Side-chain recognition between a nanobody and the sulfurtransferase TusB

The target was the sulfurtransferase TusB from unclassified Gammaproteobacteria.

Target sequence: MTLHIITRSDTQSQSIHHCLSFIGENDILLFIEDGTYCILNNALSKQMHDKNIQCYYLQADLVARGLTTTNNTKVVDYRAFVTLTENHHPSQTWG

Starting nanobody, numbered sequentially along the chain: DVQLQASGGGSVQAGGSLRLSCVASQNISYFVLMGWYRQVPGSQRERVALILKKGIDYAGSVEGRFTISRDNAKNSIYLQMNNLKPEDSAVYYCRALGRGVYWGQGTQVTVSS

A model of the two together, with the target as the first chain:
Amino acid sequence: MTLHIITRSDTQSQSIHHCLSFIGENDILLFIEDGTYCILNNALSKQMHDKNIQCYYLQADLVARGLTTTNNTKVVDYRAFVTLTENHHPSQTWG
Amino acid sequence: DVQLQASGGGSVQAGGSLRLSCVASQNISYFVLMGWYRQVPGSQRERVALILKKGIDYAGSVEGRFTISRDNAKNSIYLQMNNLKPEDSAVYYCRALGRGVYWGQGTQVTVSS
Repeated sequence: MTLHIITRSDTQSQSIHHCLSFIGENDILLFIEDGTYCILNNALSKQMHDKNIQCYYLQADLVARGLTTTNNTKVVDYRAFVTLTENHHPSQTWG
Repeated sequence: DVQLQASGGGSVQAGGSLRLSCVASQNISYFVLMGWYRQVPGSQRERVALILKKGIDYAGSVEGRFTISRDNAKNSIYLQMNNLKPEDSAVYYCRALGRGVYWGQGTQVTVSS
């Protein structure tokens, strides 16, 4: 089970698309920094849902960018983010 | 390829102070987080202090005594350790999260009673 960290938006980079072509169905996606803008792309959300991929968004980066969430959005604070990076090996950052 | 070099360990008496330094081989502004962990033989590494772009986290056992700081111009983070106690004795490791997880070599801290 691998943690994949996305730091760039889907309009800035192909990183999320490359990650999705590589990712396994038990892996975890975490969006931070400009990667949190991916929340606005419904096609990506559908793709991740269809692959049964758990996706998390860092709260501080959503707030800093004025991004709103729904009840279906998994949001983590800094403490939970740190715990994810400690408990999932190997970790990889895309961006 | 990222290299982290930790230094500043040593021996002090209880109540003393030490300052650890960790120098990165690349611009630390590219890291998602950096921080300090410590380990005594036979135990898992434990979190001591982390610095993120917009936040700092301390373990409860060191809060108020230790201060983490960052100097982007020197590609370094620091851990100022005050009022040291024997239970702070450990090997201290610098950690960074960027494209991967990177660990520095440890620096020994020994606090005698």

All structures and binding outcomes described here were predicted computationally, not measured.

The starting design served as the reference for the first candidate, L97D. The binder's Leu97, in CDR3, had rested against Ile5, Phe81 and Thr85 of the target. The predicted effect of L97D on binding was neutral, and the reference stood. Asp97 only grazed the target's Thr85 and Ser91, while the binder's Val32 traded Phe81 for Thr93, and a backbone hydrogen bond to Thr93 passed from Arg99 to Gly98. These adjustments may have offset the lost nonpolar contact.

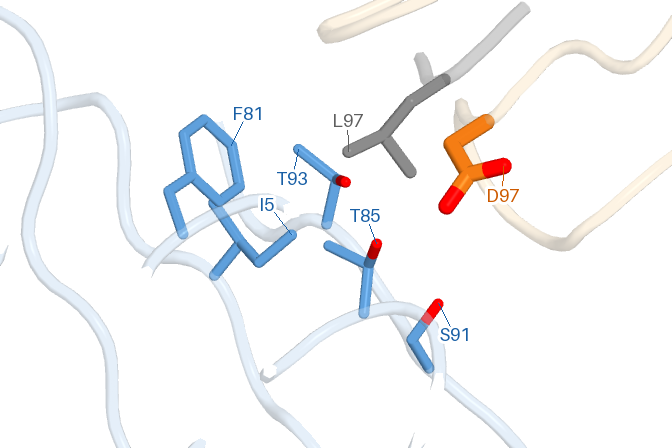
L97D with target Ile5, Phe81, Thr85, Ser91 and Thr93 in blue, the old side chain in gray and the new one in orange. Only one of the repeated predictions is pictured each time, with dashes for its possible hydrogen bonds; the discussion ignores those that don't recur across predictions.

K54D reversed a charge in CDR2, where Lys54 had only brushed the target's Tyr78. The variant was predicted to be far better able to bind and became the reference. Asp54 formed a salt bridge with the target's Arg79, and the pose shifted. The binder's Val32 reached Tyr78 and its Arg47 hydrogen-bonded to Thr83, although Lys53 lost a salt bridge with the target's Glu33. Placing an acid instead of a base near Arg79 probably helped, but the repositioning may also have contributed.

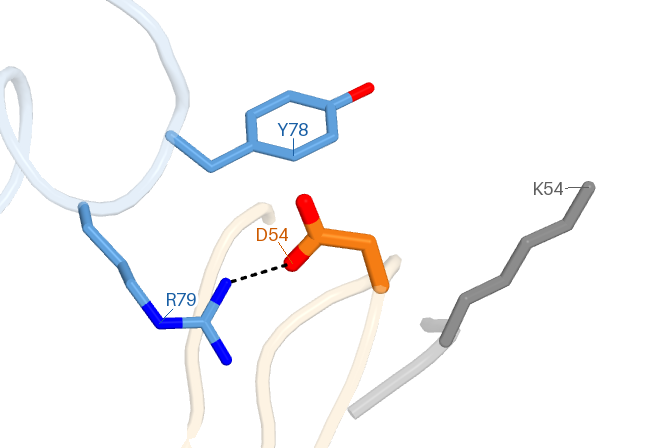
K54D with target Tyr78 and Arg79, the old binder superimposed on the new pose.

L97S altered a leucine that now lay against the target's Phe81, Val82 and Thr85. With this substitution, predicted binding suffered, and the reference was kept. Ser97 touched only Phe81. In the shifted pose, a small polar side chain apparently left too much of this largely nonpolar patch uncovered.

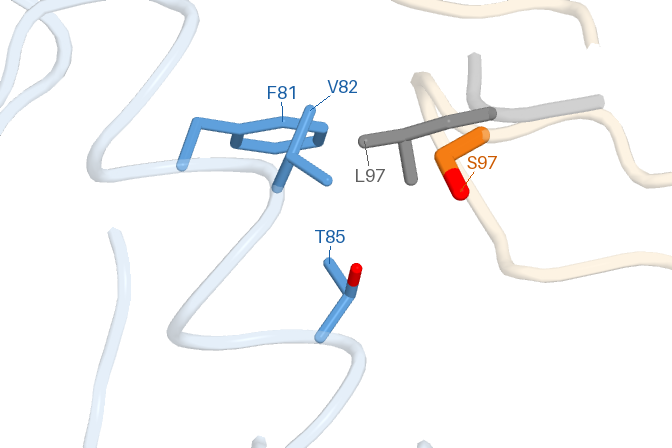
L97S beside target Phe81, Val82 and Thr85.

K53R exchanged one basic residue for another in CDR2, where Lys53 leaned on the target's Tyr78. It left predicted binding essentially unchanged and was not carried forward. Arg53 made the same contact, suggesting that either long, flexible side chain could lie along the aromatic ring.

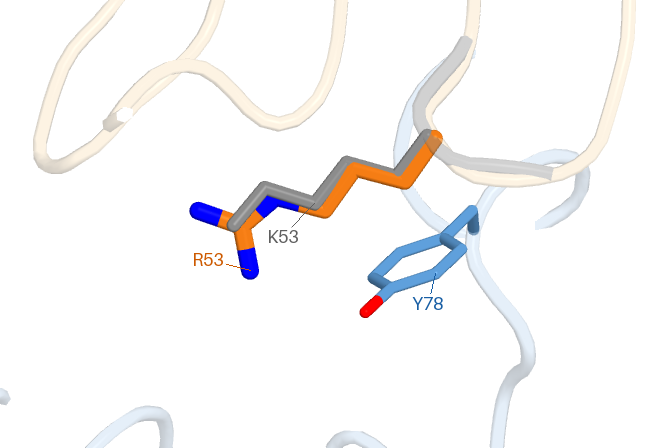
K53R beside target Tyr78.

L97I replaced the leucine on the target's Phe81, Val82 and Thr85 with its isomer. When it was put into the binder, predicted affinity rose, and this candidate became the reference. Ile97 kept the same partners. Further along CDR3, Val101 met the target's Ser91, while Arg99 came near the like charge of the target's Arg8. Isoleucine branches closer to the backbone, and may have fitted the patch or positioned the loop better.

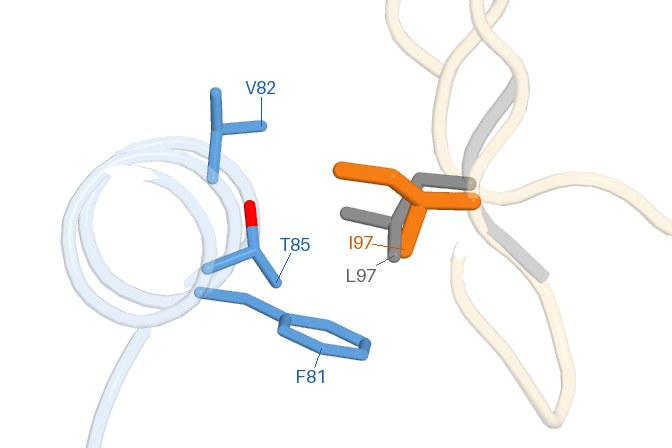
L97I beside target Phe81, Val82 and Thr85.

G100E added an acidic side chain in CDR3, where Gly100 had made only glancing contact with the target's Ile5 and Thr93. It rendered the binder far less potent in the prediction and was discarded. Glu100 lay against Thr93 without finding a charged partner, and the binder's Val101 lost Ser91. The loop may have needed glycine's small size or backbone freedom, or the unpaired charge may have been costly.

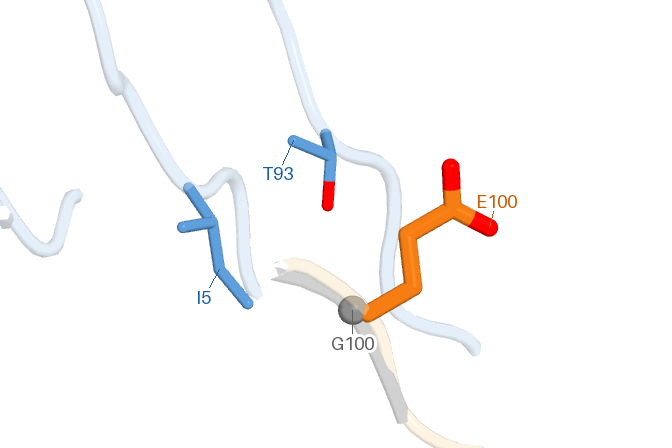
G100E with target Ile5 and Thr93.

L33N changed the CDR1 leucine that contacted the target's Val82. Its predicted effect on binding was detrimental, so the reference stood. Asn33 still touched Val82, but the binder's Arg47 lost its hydrogen bond to Thr83, while Leu50 and Leu52 gained contacts with Val82 and Tyr78, respectively. A polar amide pressed against a nonpolar side chain may have shed its water without compensation.

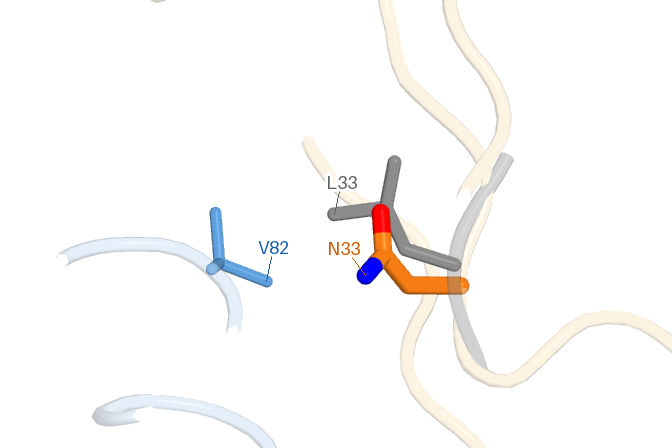
L33N beside target Val82.

V32Y enlarged the binder's Val32, a CDR1 residue set against the target's Tyr78 and Phe81. The variant was expected to be better able to bind and became the reference. Tyr32 retained those aromatic partners, extended to the target's Ile32, Leu58 and Asp61, and hydrogen-bonded to Asp61. The binder's Leu50, Leu52 and Asp57 also gained contacts, though Arg47 let go of Thr83. Tyrosine seemed to suit a mixed site, its ring covering nonpolar surface and its hydroxyl able to reach an acid.

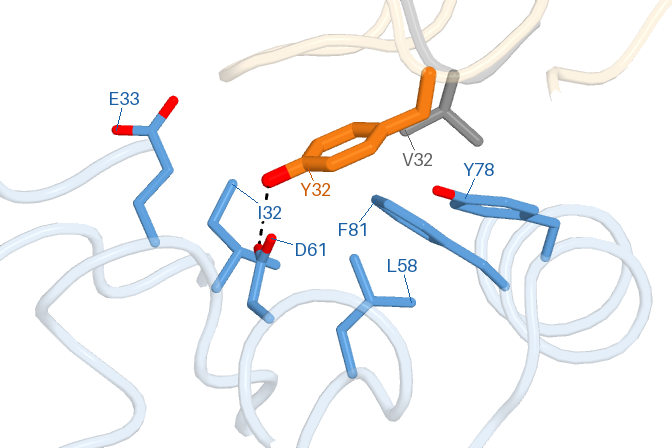
V32Y among target Ile32, Glu33, Leu58, Asp61, Tyr78 and Phe81.

Y32R put a positive charge in place of that tyrosine, which spanned the target's Ile32, Leu58, Tyr78 and Phe81 and bonded to Asp61. Here predicted binding suffered greatly, and Tyr32 was retained. Arg32 formed salt bridges with the target's Glu33 and Asp61, but of the nonpolar and aromatic partners it kept only Tyr78. The binder's Leu52 and Asp54 lost contact with Tyr78. Ion pairs, which must compete with water, apparently could not replace the ring's broad packing.

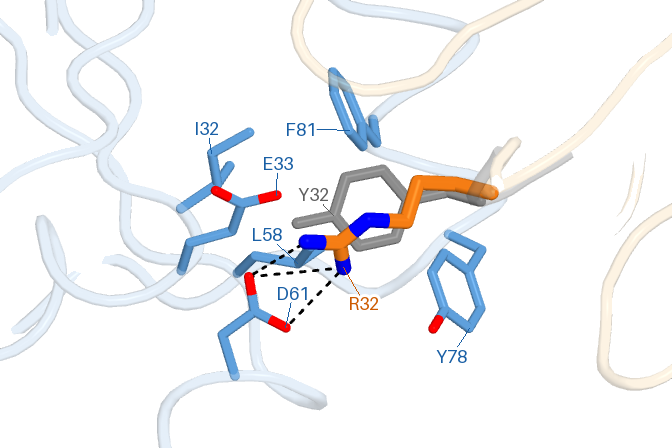
Y32R among target Ile32, Glu33, Leu58, Asp61, Tyr78 and Phe81.

I97V shortened the CDR3 isoleucine that covered the target's Phe81, Val82 and Thr85. It weakened predicted binding and was set aside. Val97 reached only Phe81. Since valine shares isoleucine's branching, that feature was evidently insufficient without the length to span the patch.

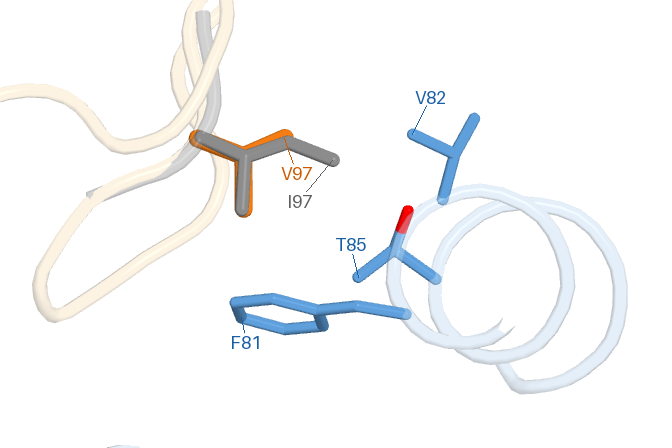
I97V beside target Phe81, Val82 and Thr85.

Y32H substituted a smaller ring for the binder's Tyr32, which stretched from the target's Tyr78 and Phe81 to Ile32, Leu58 and Asp61. With histidine in place, predicted affinity fell sharply, and the reference was unchanged. His32 held Tyr78 and Phe81 but lost the rest, including the hydrogen bond. Although aromatic and capable of hydrogen bonding, it was probably too short for the site.

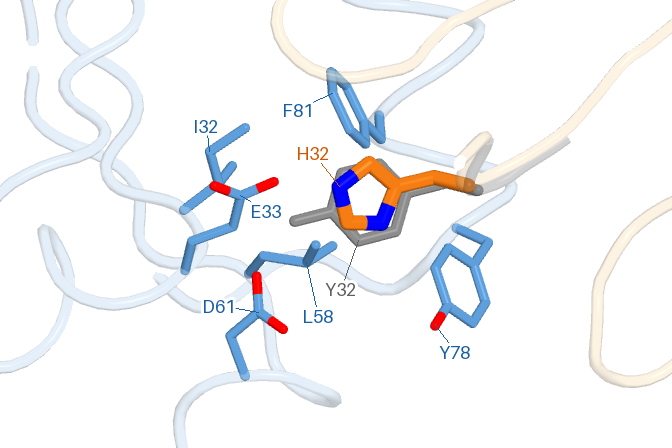
Y32H among target Ile32, Glu33, Leu58, Asp61, Tyr78 and Phe81.

Y32L offered a purely aliphatic side chain in place of the same tyrosine, with its wide packing and its bond to the target's Asp61. It rendered the binder much less potent in the prediction and was rejected. Leu32 touched only the target's Tyr78 and Phe81, and the binder's Leu52 and Asp57 lost packing against Tyr78 and Arg79, respectively. Hydrophobicity alone did not seem to supply what tyrosine's reach and hydroxyl had provided.

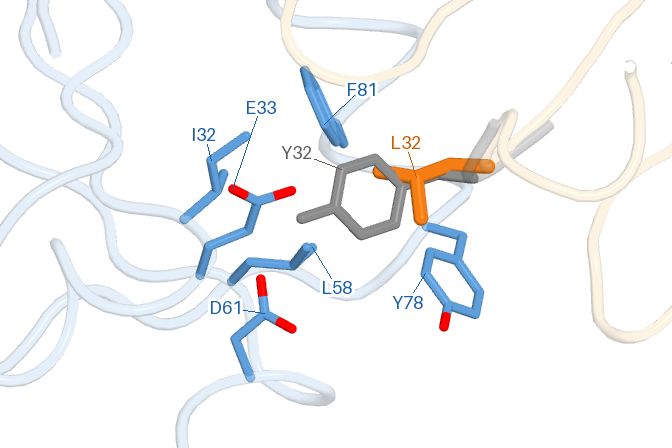
Y32L among target Ile32, Glu33, Leu58, Asp61, Tyr78 and Phe81.

L33R introduced a long, charged side chain where the binder's Leu33 met the target's Val82. The predicted effect was strongly detrimental, and the reference stood. The variant could not be placed on the target with confidence, so no contacts could be assigned. A bulky charge facing nonpolar surface was a plausible but unconfirmed cause.

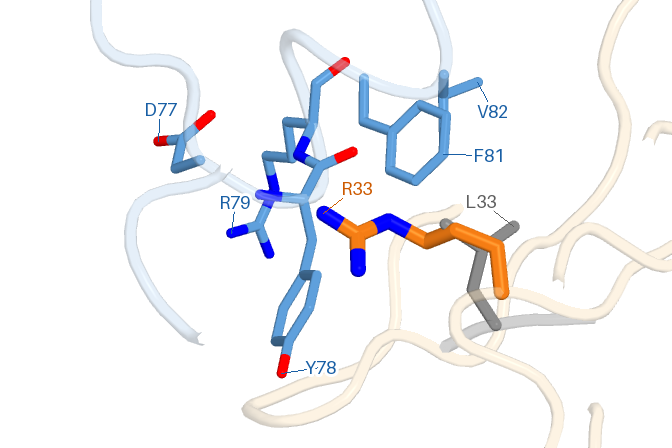
L33R superimposed on the earlier design's pose, with target Asp77, Tyr78, Arg79, Phe81 and Val82.

L33M replaced the same leucine on the target's Val82 with an unbranched nonpolar residue. The variant was predicted to be about as able to bind as the reference and was not adopted. Met33 preserved the contact, and the binder's Arg47 regained its hydrogen bond to Thr83. The position appeared to accept a different nonpolar shape.

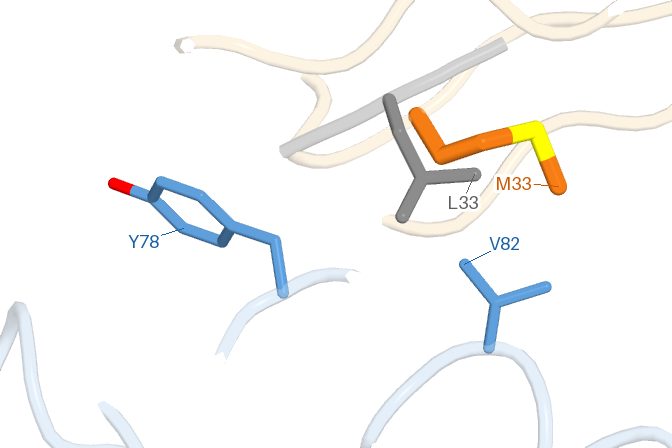
L33M with target Tyr78 and Val82.

L33G removed the binder's Leu33 side chain from its place against the target's Val82. Predicted binding was essentially unaffected, and the reference again remained. Gly33 made no lasting contact with the target, and the binder's Ile97 also lost Val82. Packing from position 33 therefore seemed dispensable, which suggested that asparagine and arginine had been penalized for the polar groups they introduced.

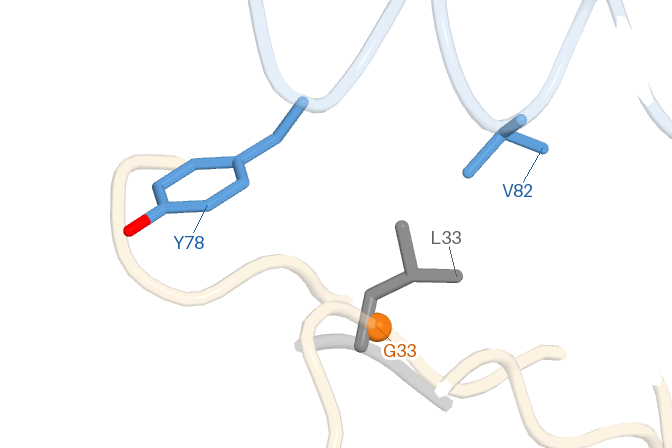
L33G with target Tyr78 and Val82.

G98L added bulk to CDR3, where Gly98 had skimmed the target's Ile32 and Phe81. It weakened predicted binding and was dropped. Leu98 scarcely met the target's Ile32. The binder's Leu50 and Leu52 lost Val82 and Tyr78, respectively, while Arg47 gained contacts with Thr83 and Glu86. The new side chain found almost nothing to cover and may have restricted a loop conformation that glycine allowed.

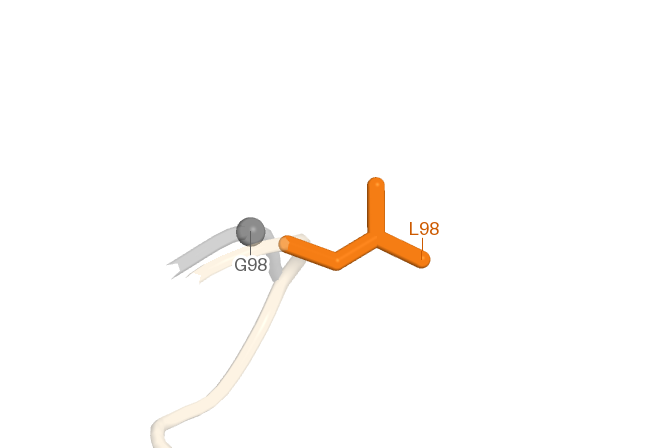
G98L, with no target residue near enough to be drawn.

I97S placed a small hydroxyl-bearing residue where Ile97 lay across the target's Phe81, Val82 and Thr85. When it was introduced, predicted affinity fell steeply, and the reference was kept. Ser97 touched only Phe81, and the binder's Leu52 and Asp57 lost packing contacts, although its Leu33 gained Phe81. As with the earlier serine and valine, insufficient reach was the likely cause, perhaps compounded by polarity.

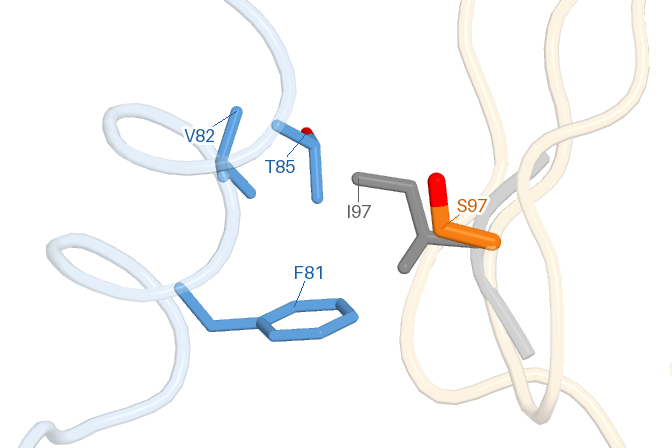
I97S beside target Phe81, Val82 and Thr85.

The best design overall was V32Y/K54D/L97I, which had a confidently modelled interface and was predicted to bind far better than the starting nanobody.

Final sequence: DVQLQASGGGSVQAGGSLRLSCVASQNISYFYLMGWYRQVPGSQRERVALILKDGIDYAGSVEGRFTISRDNAKNSIYLQMNNLKPEDSAVYYCRAIGRGVYWGQGTQVTVSS

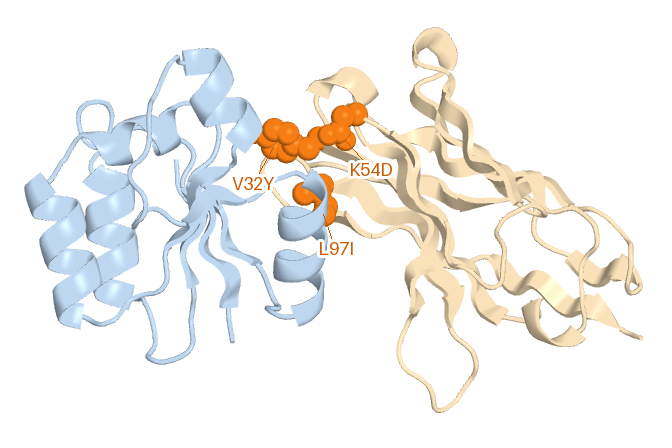
The final complex, with the target in pale blue, the binder in pale orange and the side chains that differ from the start as orange spheres.

The predictions favored a binder that covered the target's helical surface from Tyr78 to Glu86 and reached across to Asp61. At binder position 32 they favored tyrosine, which combined broad packing with a hydrogen bond to that acid; valine, leucine, histidine and arginine all fell short. At position 97, once the pose had shifted, they favored a nonpolar side chain long enough to span Phe81, Val82 and Thr85, with isoleucine ahead of leucine. At position 54 they favored aspartate over lysine, although in the final model Asp54 lay against the target's Tyr78 and the salt bridge to Arg79 came from the binder's Asp57.

Other contacts supported the final model but were not tested by substitution. The binder's Tyr37 and Arg47 engaged the target's Glu86, Arg95 hydrogen-bonded to Thr85, and Arg99 paired with Glu33 and bonded through its backbone to Thr93. The binder's Leu50 and Leu52 added packing along the helix.

The predictions tolerated lysine or arginine at binder position 53, and leucine, methionine or glycine at position 33. They argued against polar or charged side chains at 33, short ones at 97, and replacing the glycines at 98 and 100, at least with leucine and glutamate, respectively. They also argued against giving up the broad packing at position 32, even in exchange for salt bridges.